Mutations in a minibinder against dihydrofolate reductase

The target is dihydrofolate reductase from Gammaproteobacteria.

Target sequence: MEITLIAALNNAYTIGINQSLPWHLPKDLKFFMDTTKHHTIIMGRKTFESIGKPLPHRRNIVITSQKLTVDGIELYSSLTDALNACKDDKEVFITGGSRIYQEALPIATKMYLTFVNSWDEGDTYFPYFNPHHWTRANIQYIEKDDKHAFDFSFQTFIKKKAC

Starting binder sequence: MKKKKPLTIKEIDKLALKFLEENKELIKKGFDDEEEEEKIFEELYEKFMEELKEYIPKNGKFSEATLYYAKTSFVFFYDEKKNQ

Folding the sequences together gives this model.
């Protein structure tokens, strides 16, 4: 099973501020929605609350010890339990927040990271990862324009096999 | 030495790529010997990080995140150059 982190982070490794993104990048949203469509997404409770509703056309899993009464989501108390519920999946996406990225990073097999050229500091951050453990399979630069206030890059990372 | 505002991710990538292109013949010498390659990598990494110091403001330094991105950019471009 592929365990894929998908995130956007900036020059300060910020992924969020006050439960929202500090940027608006339609092409990054489209990439996220297209990439995760028809797959399972796994997120923490705060990330789900910031989205406000389950995302359509994919299996929505929320990690929380709280009881939530929301149609269209599955609840688990841990990342391990969530992953056990996905054992028949070919690929699952870890979509945040910071704590869930940290827990998943050691067992992740792929990452889709969007690096945004902005300096906004926030209250949630993407974990540092050891680049020697990863191979960059792709990088694509996107220039700012009338709909994108910042330059950014899409980068794809594949976990190296243990030596 | 002229100091500028903190480097963007794109500027760091350009510096890493330029540095590694200028040193590609040295990188090629290590392809056949894992121990020699490791020594070449460490030497080039130290030189690259030292050149980045010229972009640090006189009274400041790169943020921890910026330095960490610079390391990651260097590692990935080094690996890519090695495969050319």
């Amino acid at each position: 099973m592929e365990i894929t982190l998908i995130a956007a982070l900036n020059n300060a490794y910020t992924i969020g501020i006050n439960q929202s993104l500090p940027w608006h990048l339609p092409k990054d949203l489209k990439f996220f929605m297209d990439t995760t469509k028809h797959h399972t997404i796994i997120m923490g409770r705060k990330t789900f609350e910031s989205i406000g509703k389950p995302l359509p056309h994919r299996r929505n899993i929320v990690i929380t010890s709280q009881k939530l009464t929301v149609d269209g989501i599955e609840l688990y108390s841990s990342l391990t339990d969530a992953l056990n519920a996905c054992k028949d999946d070919k690929e699952v996406f870890i979509t945040g927040g910071s704590r869930i990225y940290q827990e998943a990073l050691p067992i992740a097999t792929k990452m889709y990271l969007t690096f945004v050229n902005s300096w906004d500091e926030g209250d949630t951050y993407f974990p540092y990862f050891n680049p020697h453990h990863w191979t960059r399979a792709n990088i694509q630069y996107i220039e700012k324009d009338d709909k994108h206030a910042f330059d950014f890059s899409f980068q794809t990372f594949i976990k190296k096999k243990a030596c | 030495m002229k100091k500028k505002k903190p480097l963007t991710i794109k500027e760091i990538d350009k510096l890493a790529l330029k540095f590694l292109e200028e040193n590609k013949e040295l990188i090629k010498k290590g392809f056949d010997d894992e121990e020699e390659e490791e020594k070449i990598f460490e030497e080039l990494y130290e030189k690259f990080m030292e050149e980045l110091k010229e972009y640090i403001p006189k009274n400041g330094k790169f943020s921890e995140a910026t330095l960490y991105y610079a390391k990651t950019s260097f590692v990935f471009f080094y690996d890519e150059k090695k495969n050319q």

All structures and binding effects described here are predicted by computation, and none has been measured.

Trial 1 makes the mutation D79L in the binder's third helix, where the aspartate forms a salt bridge with target K160. The variant is predicted to perform worse than the starting design. Leucine only grazes K160, and binder I9 and F41 also lose target contacts. The likely cost is the charge pair, which a hydrocarbon side chain cannot replace. D79 stays.

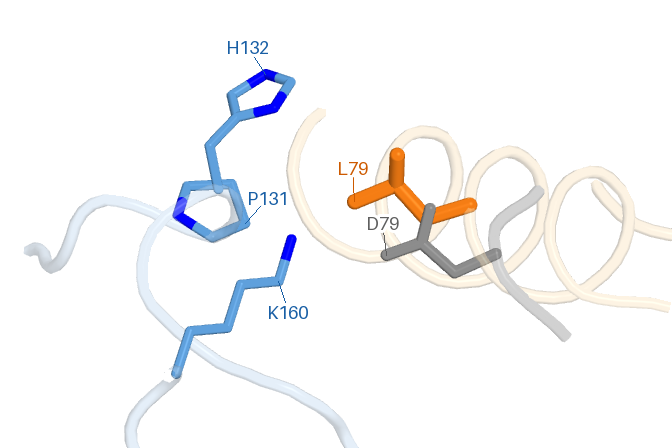
D79L near target P131, H132 and K160, with the old side chain in gray, the new one in orange and target residues in blue. Only one of the repeated predictions is pictured each time, with dashes for its possible hydrogen bonds; a bond that most other predictions lack is treated as absent in the text.

Trial 2 tries K10R in the first helix, where the lysine pairs with target E143. Set against the starting design, its predicted binding is judged better. Arginine keeps that salt bridge, adds one to target D151 and lies against target Y141. Its broad, flat guanidinium group probably suits a site where acidic side chains sit beside an aromatic ring. K10R is carried forward and defines the best design so far.

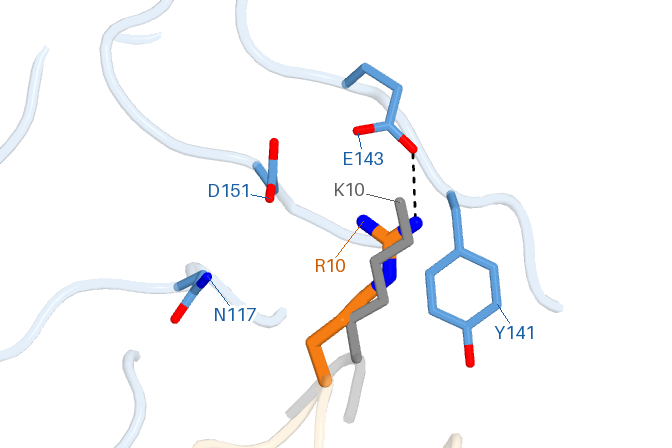
K10R with target N117, Y141, E143 and D151.

Trial 3 combines two loop mutations, P6F/G30A. Binder P6 rests on target W119, while G30 has no consistent contact with the target. With this pair, affinity is expected to fall. F6 still meets W119 without finding another partner, and A30 stays off the interface, so the contacts do not explain the loss. Replacing either proline or glycine can change the shapes a loop prefers, but the two effects cannot be separated here. Both mutations are dropped.

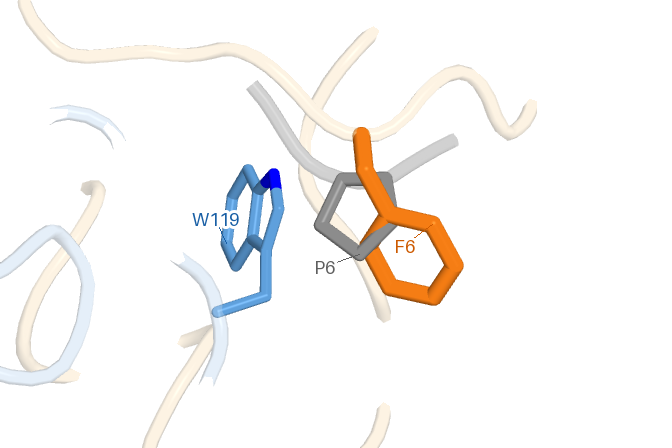
P6F beside target W119.

Trial 4 tests T8P/K71Y. Binder T8, in the loop before the first helix, touches target N11, N117 and W119, and K71 in the third helix only brushes target P131 and H132. Carrying both mutations, the binder is predicted to bind much like the best design so far. P8 retains only the W119 contact, while Y71 lies against P131 and hydrogen bonds to H132. A loss at one site may offset a gain at the other, though this trial alone cannot show that. The pair is not kept.

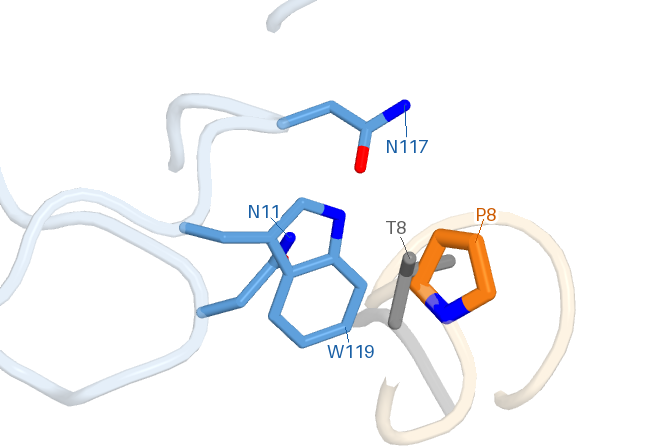
T8P with target N11, N117 and W119.

Trial 5 makes K71R, replacing the lysine that skims target P131 and H132 with another positive residue. Following this mutation, the modelled binder holds the target about as strongly as before. Arginine settles against P131 but forms no hydrogen bond to H132. The extra contact alone seems to be worth little, and the lysine remains.

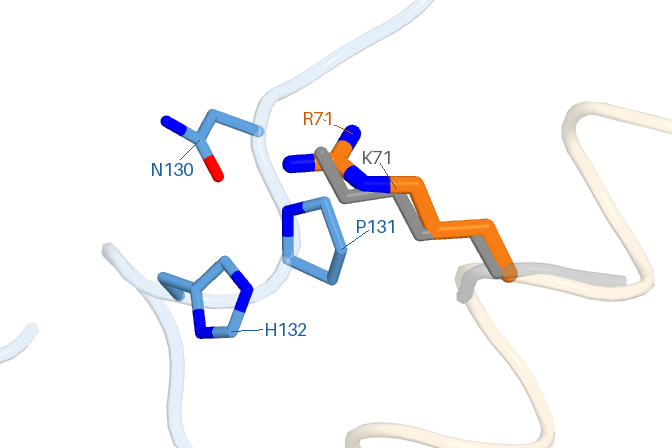
K71R near target N130, P131 and H132.

Trial 6 tries K71Y/T72L, at adjacent positions in the third helix. K71 is at the edge of target P131 and H132, and T72 sits against target F129 and P131. Placed in the best design so far, the pair leaves predicted binding about where it was. Y71 again touches P131 and hydrogen bonds to H132, and L72 has the same partners as the threonine. Elsewhere, binder A65 loses its backbone hydrogen bond to target Y128, and binder Y69 loses touch with target Y13. The bulkier leucine may nudge the helix and cancel any benefit of the tyrosine. This pair is also set aside.

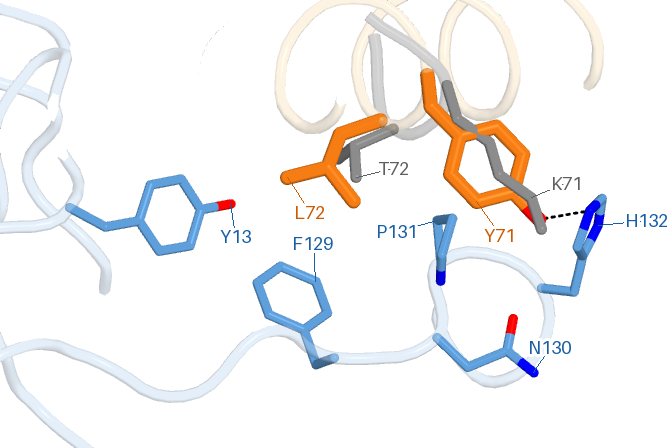
K71Y/T72L with target Y13, F129, N130, P131 and H132.

Trial 7 tests I9H in the first helix. The isoleucine contacts target N11 and F115 and makes a backbone hydrogen bond with N11. In the prediction, the variant performs on par with the best design so far. Histidine preserves all of these interactions, while binder K61 and F62 gain contacts and Y69 and T72 lose some. The ring appears to fill the isoleucine's place without adding a bond of its own, and I9 stays.

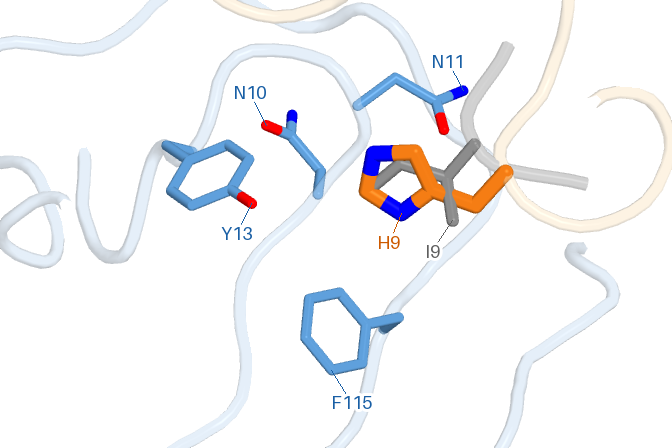
I9H among target N10, N11, Y13 and F115.

Trial 8 makes F77M in the third helix, where the phenyl ring lies against target R136. Compared with the best design so far, computed binding comes out far worse. Methionine makes only glancing contact with R136 and target Y141. Further away, binder T8 loses target W119, I9 loses its backbone bond to target N11, and Y69 loses target Y13. An aromatic face suits an arginine, but the scattered losses suggest that methionine may also disturb how the binder sits. F77 is retained.

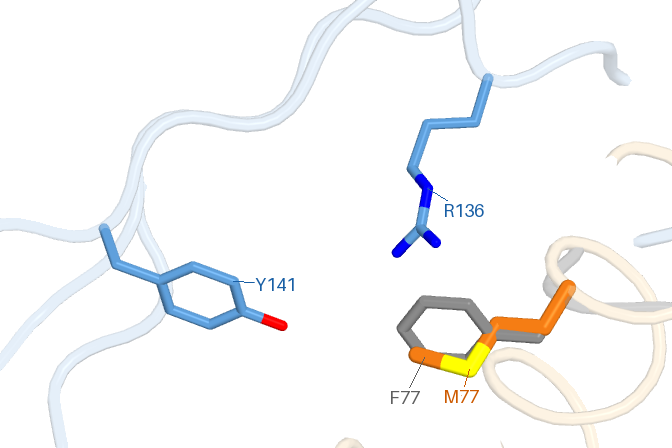
F77M beside target R136 and Y141.

Trial 9 tries K71Y by itself, again replacing the lysine that lightly touches target P131 and H132. With this single mutation, affinity is expected to rise. The tyrosine lies against P131 and hydrogen bonds to H132. Arginine reached P131 without a gain, so the aromatic ring and the added hydrogen bond are the likely advantages. The result also suggests that T8P and T72L each masked this benefit. K71Y joins K10R in the best design so far.

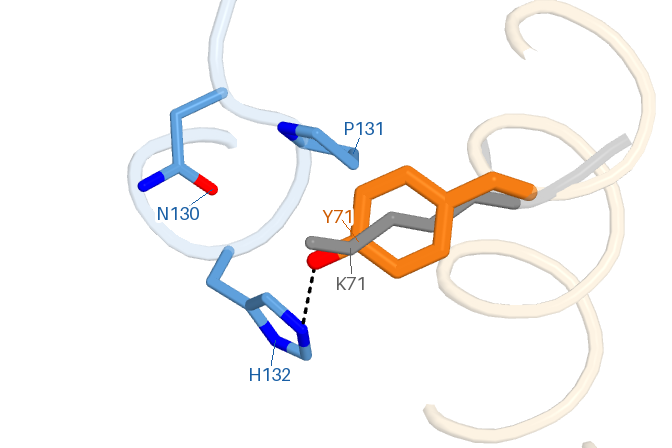
K71Y with target N130, P131 and H132.

Trial 10 tests F76Y in the third helix. The phenylalanine nestles among target F129, P131, W134, R136 and F157. Carrying tyrosine here, the binder is predicted to bind worse than the best design so far. The new hydroxyl group offers a polar contact, and Y76 hydrogen bonds to the backbone of P131 and touches target T135. However, both this residue and binder T72 lose F129, and binder F77 loses R136. Fitting a hydroxyl into this largely nonpolar site probably displaces more packing than the bond repays. F76 stays.

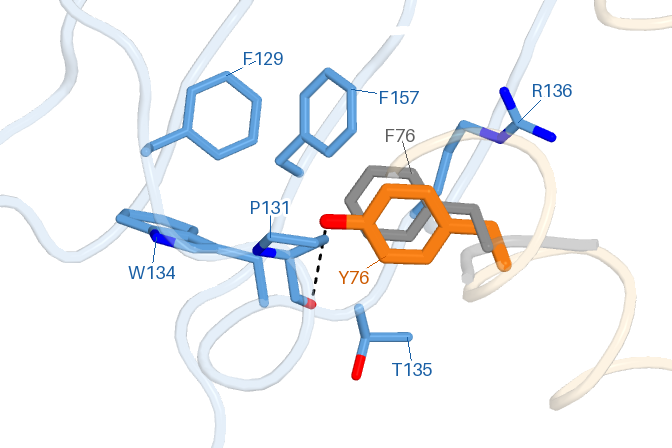
F76Y among target F129, P131, W134, T135, R136 and F157.

Trial 11 combines I9H/L17A in the first helix. I9 touches target N11 and F115, with a backbone hydrogen bond to N11, whereas L17 makes no lasting target contact. Following these mutations, the binder is predicted to bind more strongly. H9 now hydrogen bonds to target N11 and N117, keeps F115 and adds a backbone bond with N117, while A17 remains off the interface. Binder P57 gains target W119 and K61 gains target A12 and Y125, although T8, T72 and F76 give up some contact.

I9H alone was neutral before K71Y was present, and L17A has not been tested alone, so neither can take the credit. One possibility is that the smaller residue at 17 lets the helix settle where histidine can reach both asparagines. Both mutations are carried forward.

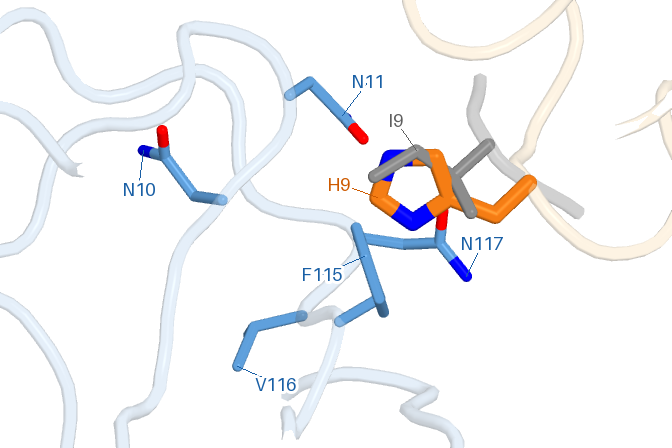
I9H with target N10, N11, F115, V116 and N117.

Trial 12 makes D13K in the first helix, where the aspartate touches and hydrogen bonds to target Y141. Placed in the best design so far, it shifts predicted binding sharply for the worse. The variant has no reliable modelled position on the target, so its contacts cannot be read. Lysine cannot accept a hydrogen bond as the carboxylate can, and it would bring positive charge near target R136, either of which could explain the loss. D13 is kept.

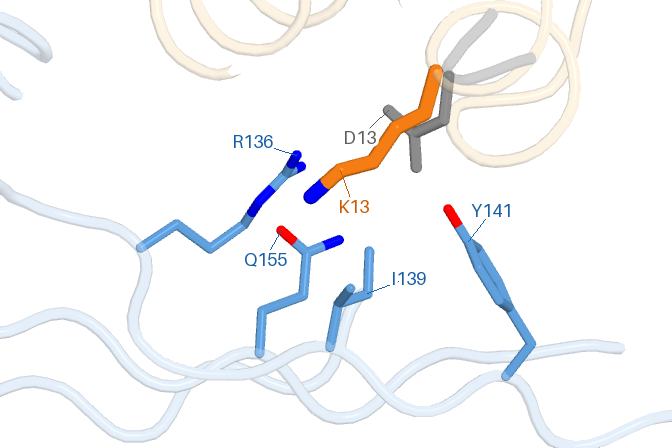
D13K, with the variant laid onto the earlier design's pose, near target R136, I139, Y141 and Q155.

Trial 13 tries V75Q in the third helix, where valine sits against target P131 and H132. The variant is predicted to perform worse than the best design so far. Glutamine keeps P131 but loses H132, as does binder F41 in the second helix. A compact nonpolar side chain probably fits this patch better than a long polar one that finds no hydrogen bond. V75 remains.

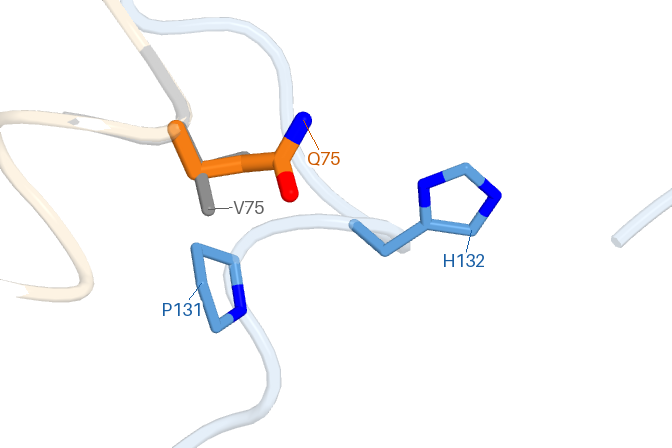
V75Q beside target P131 and H132.

Trial 14 tests F77A, removing the ring that rests on target R136. Its computed binding is judged about equivalent to that of the best design so far. Alanine has no persistent target contact, but binder D13 now forms a salt bridge with R136, which may compensate. The ring is therefore dispensable in this design, and its absence may not be the whole reason methionine fared so poorly, although that test used an earlier design. F77A is not adopted.

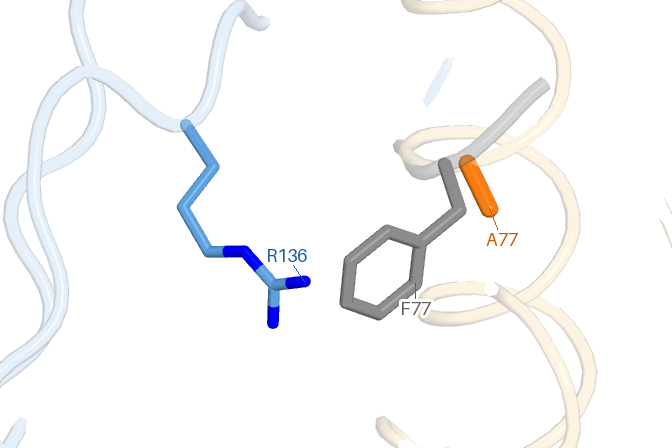
F77A beside target R136.

Trial 15 makes F62V in the third helix, where phenylalanine spreads across target N11, A12, W119, D120 and E121. With valine here, affinity is expected to hold roughly steady. V62 still touches A12 and W119, and both it and binder K61 form backbone hydrogen bonds with E121, while binder P57 loses W119. The new bonds may balance the reduced packing. F62 stays.

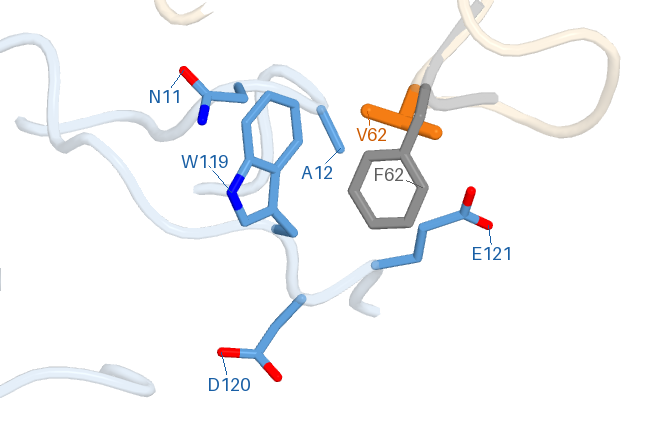
F62V with target N11, A12, W119, D120 and E121.

The best design overall is the one from trial 11, carrying I9H/K10R/L17A/K71Y. It is predicted to bind far better than the starting design, and its interface is modelled with confidence.

Final binder sequence: MKKKKPLTHREIDKLAAKFLEENKELIKKGFDDEEEEEKIFEELYEKFMEELKEYIPKNGKFSEATLYYAYTSFVFFYDEKKNQ

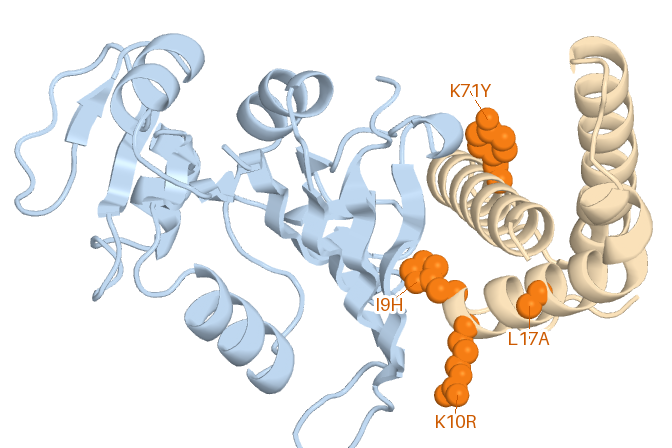
The final complex, with the target in pale blue, the binder in pale orange and the side chains that differ from the start as orange spheres.

The predictions favor a binder that meets this target with polar and charged groups on its first helix. They favor arginine at binder position 10, beside target Y141 and E143, and aspartate at 13, hydrogen bonded to Y141. Histidine at 9 reaches target N11 and N117, though a gain appears only in the design that also has A17 and Y71.

On the third helix, the predictions favor close packing around target P131 and H132, with tyrosine at binder position 71, a small nonpolar valine at 75 and phenylalanine at 76. Aspartate at 79 supplies the partner for target K160. Binder Y68 and Y69, never mutated here, add packing and hydrogen bonds around target Y128, F129, F115 and Q155. Position 62 tolerates valine and position 77 tolerates alanine.

The changes to avoid, by these predictions, are lysine at 13 and methionine at 77 above all, followed by added polarity at 75 or 76, leucine in place of the charge at 79, and the P6F/G30A pair. Proline at 8 and leucine at 72 each appear to cancel the benefit of Y71.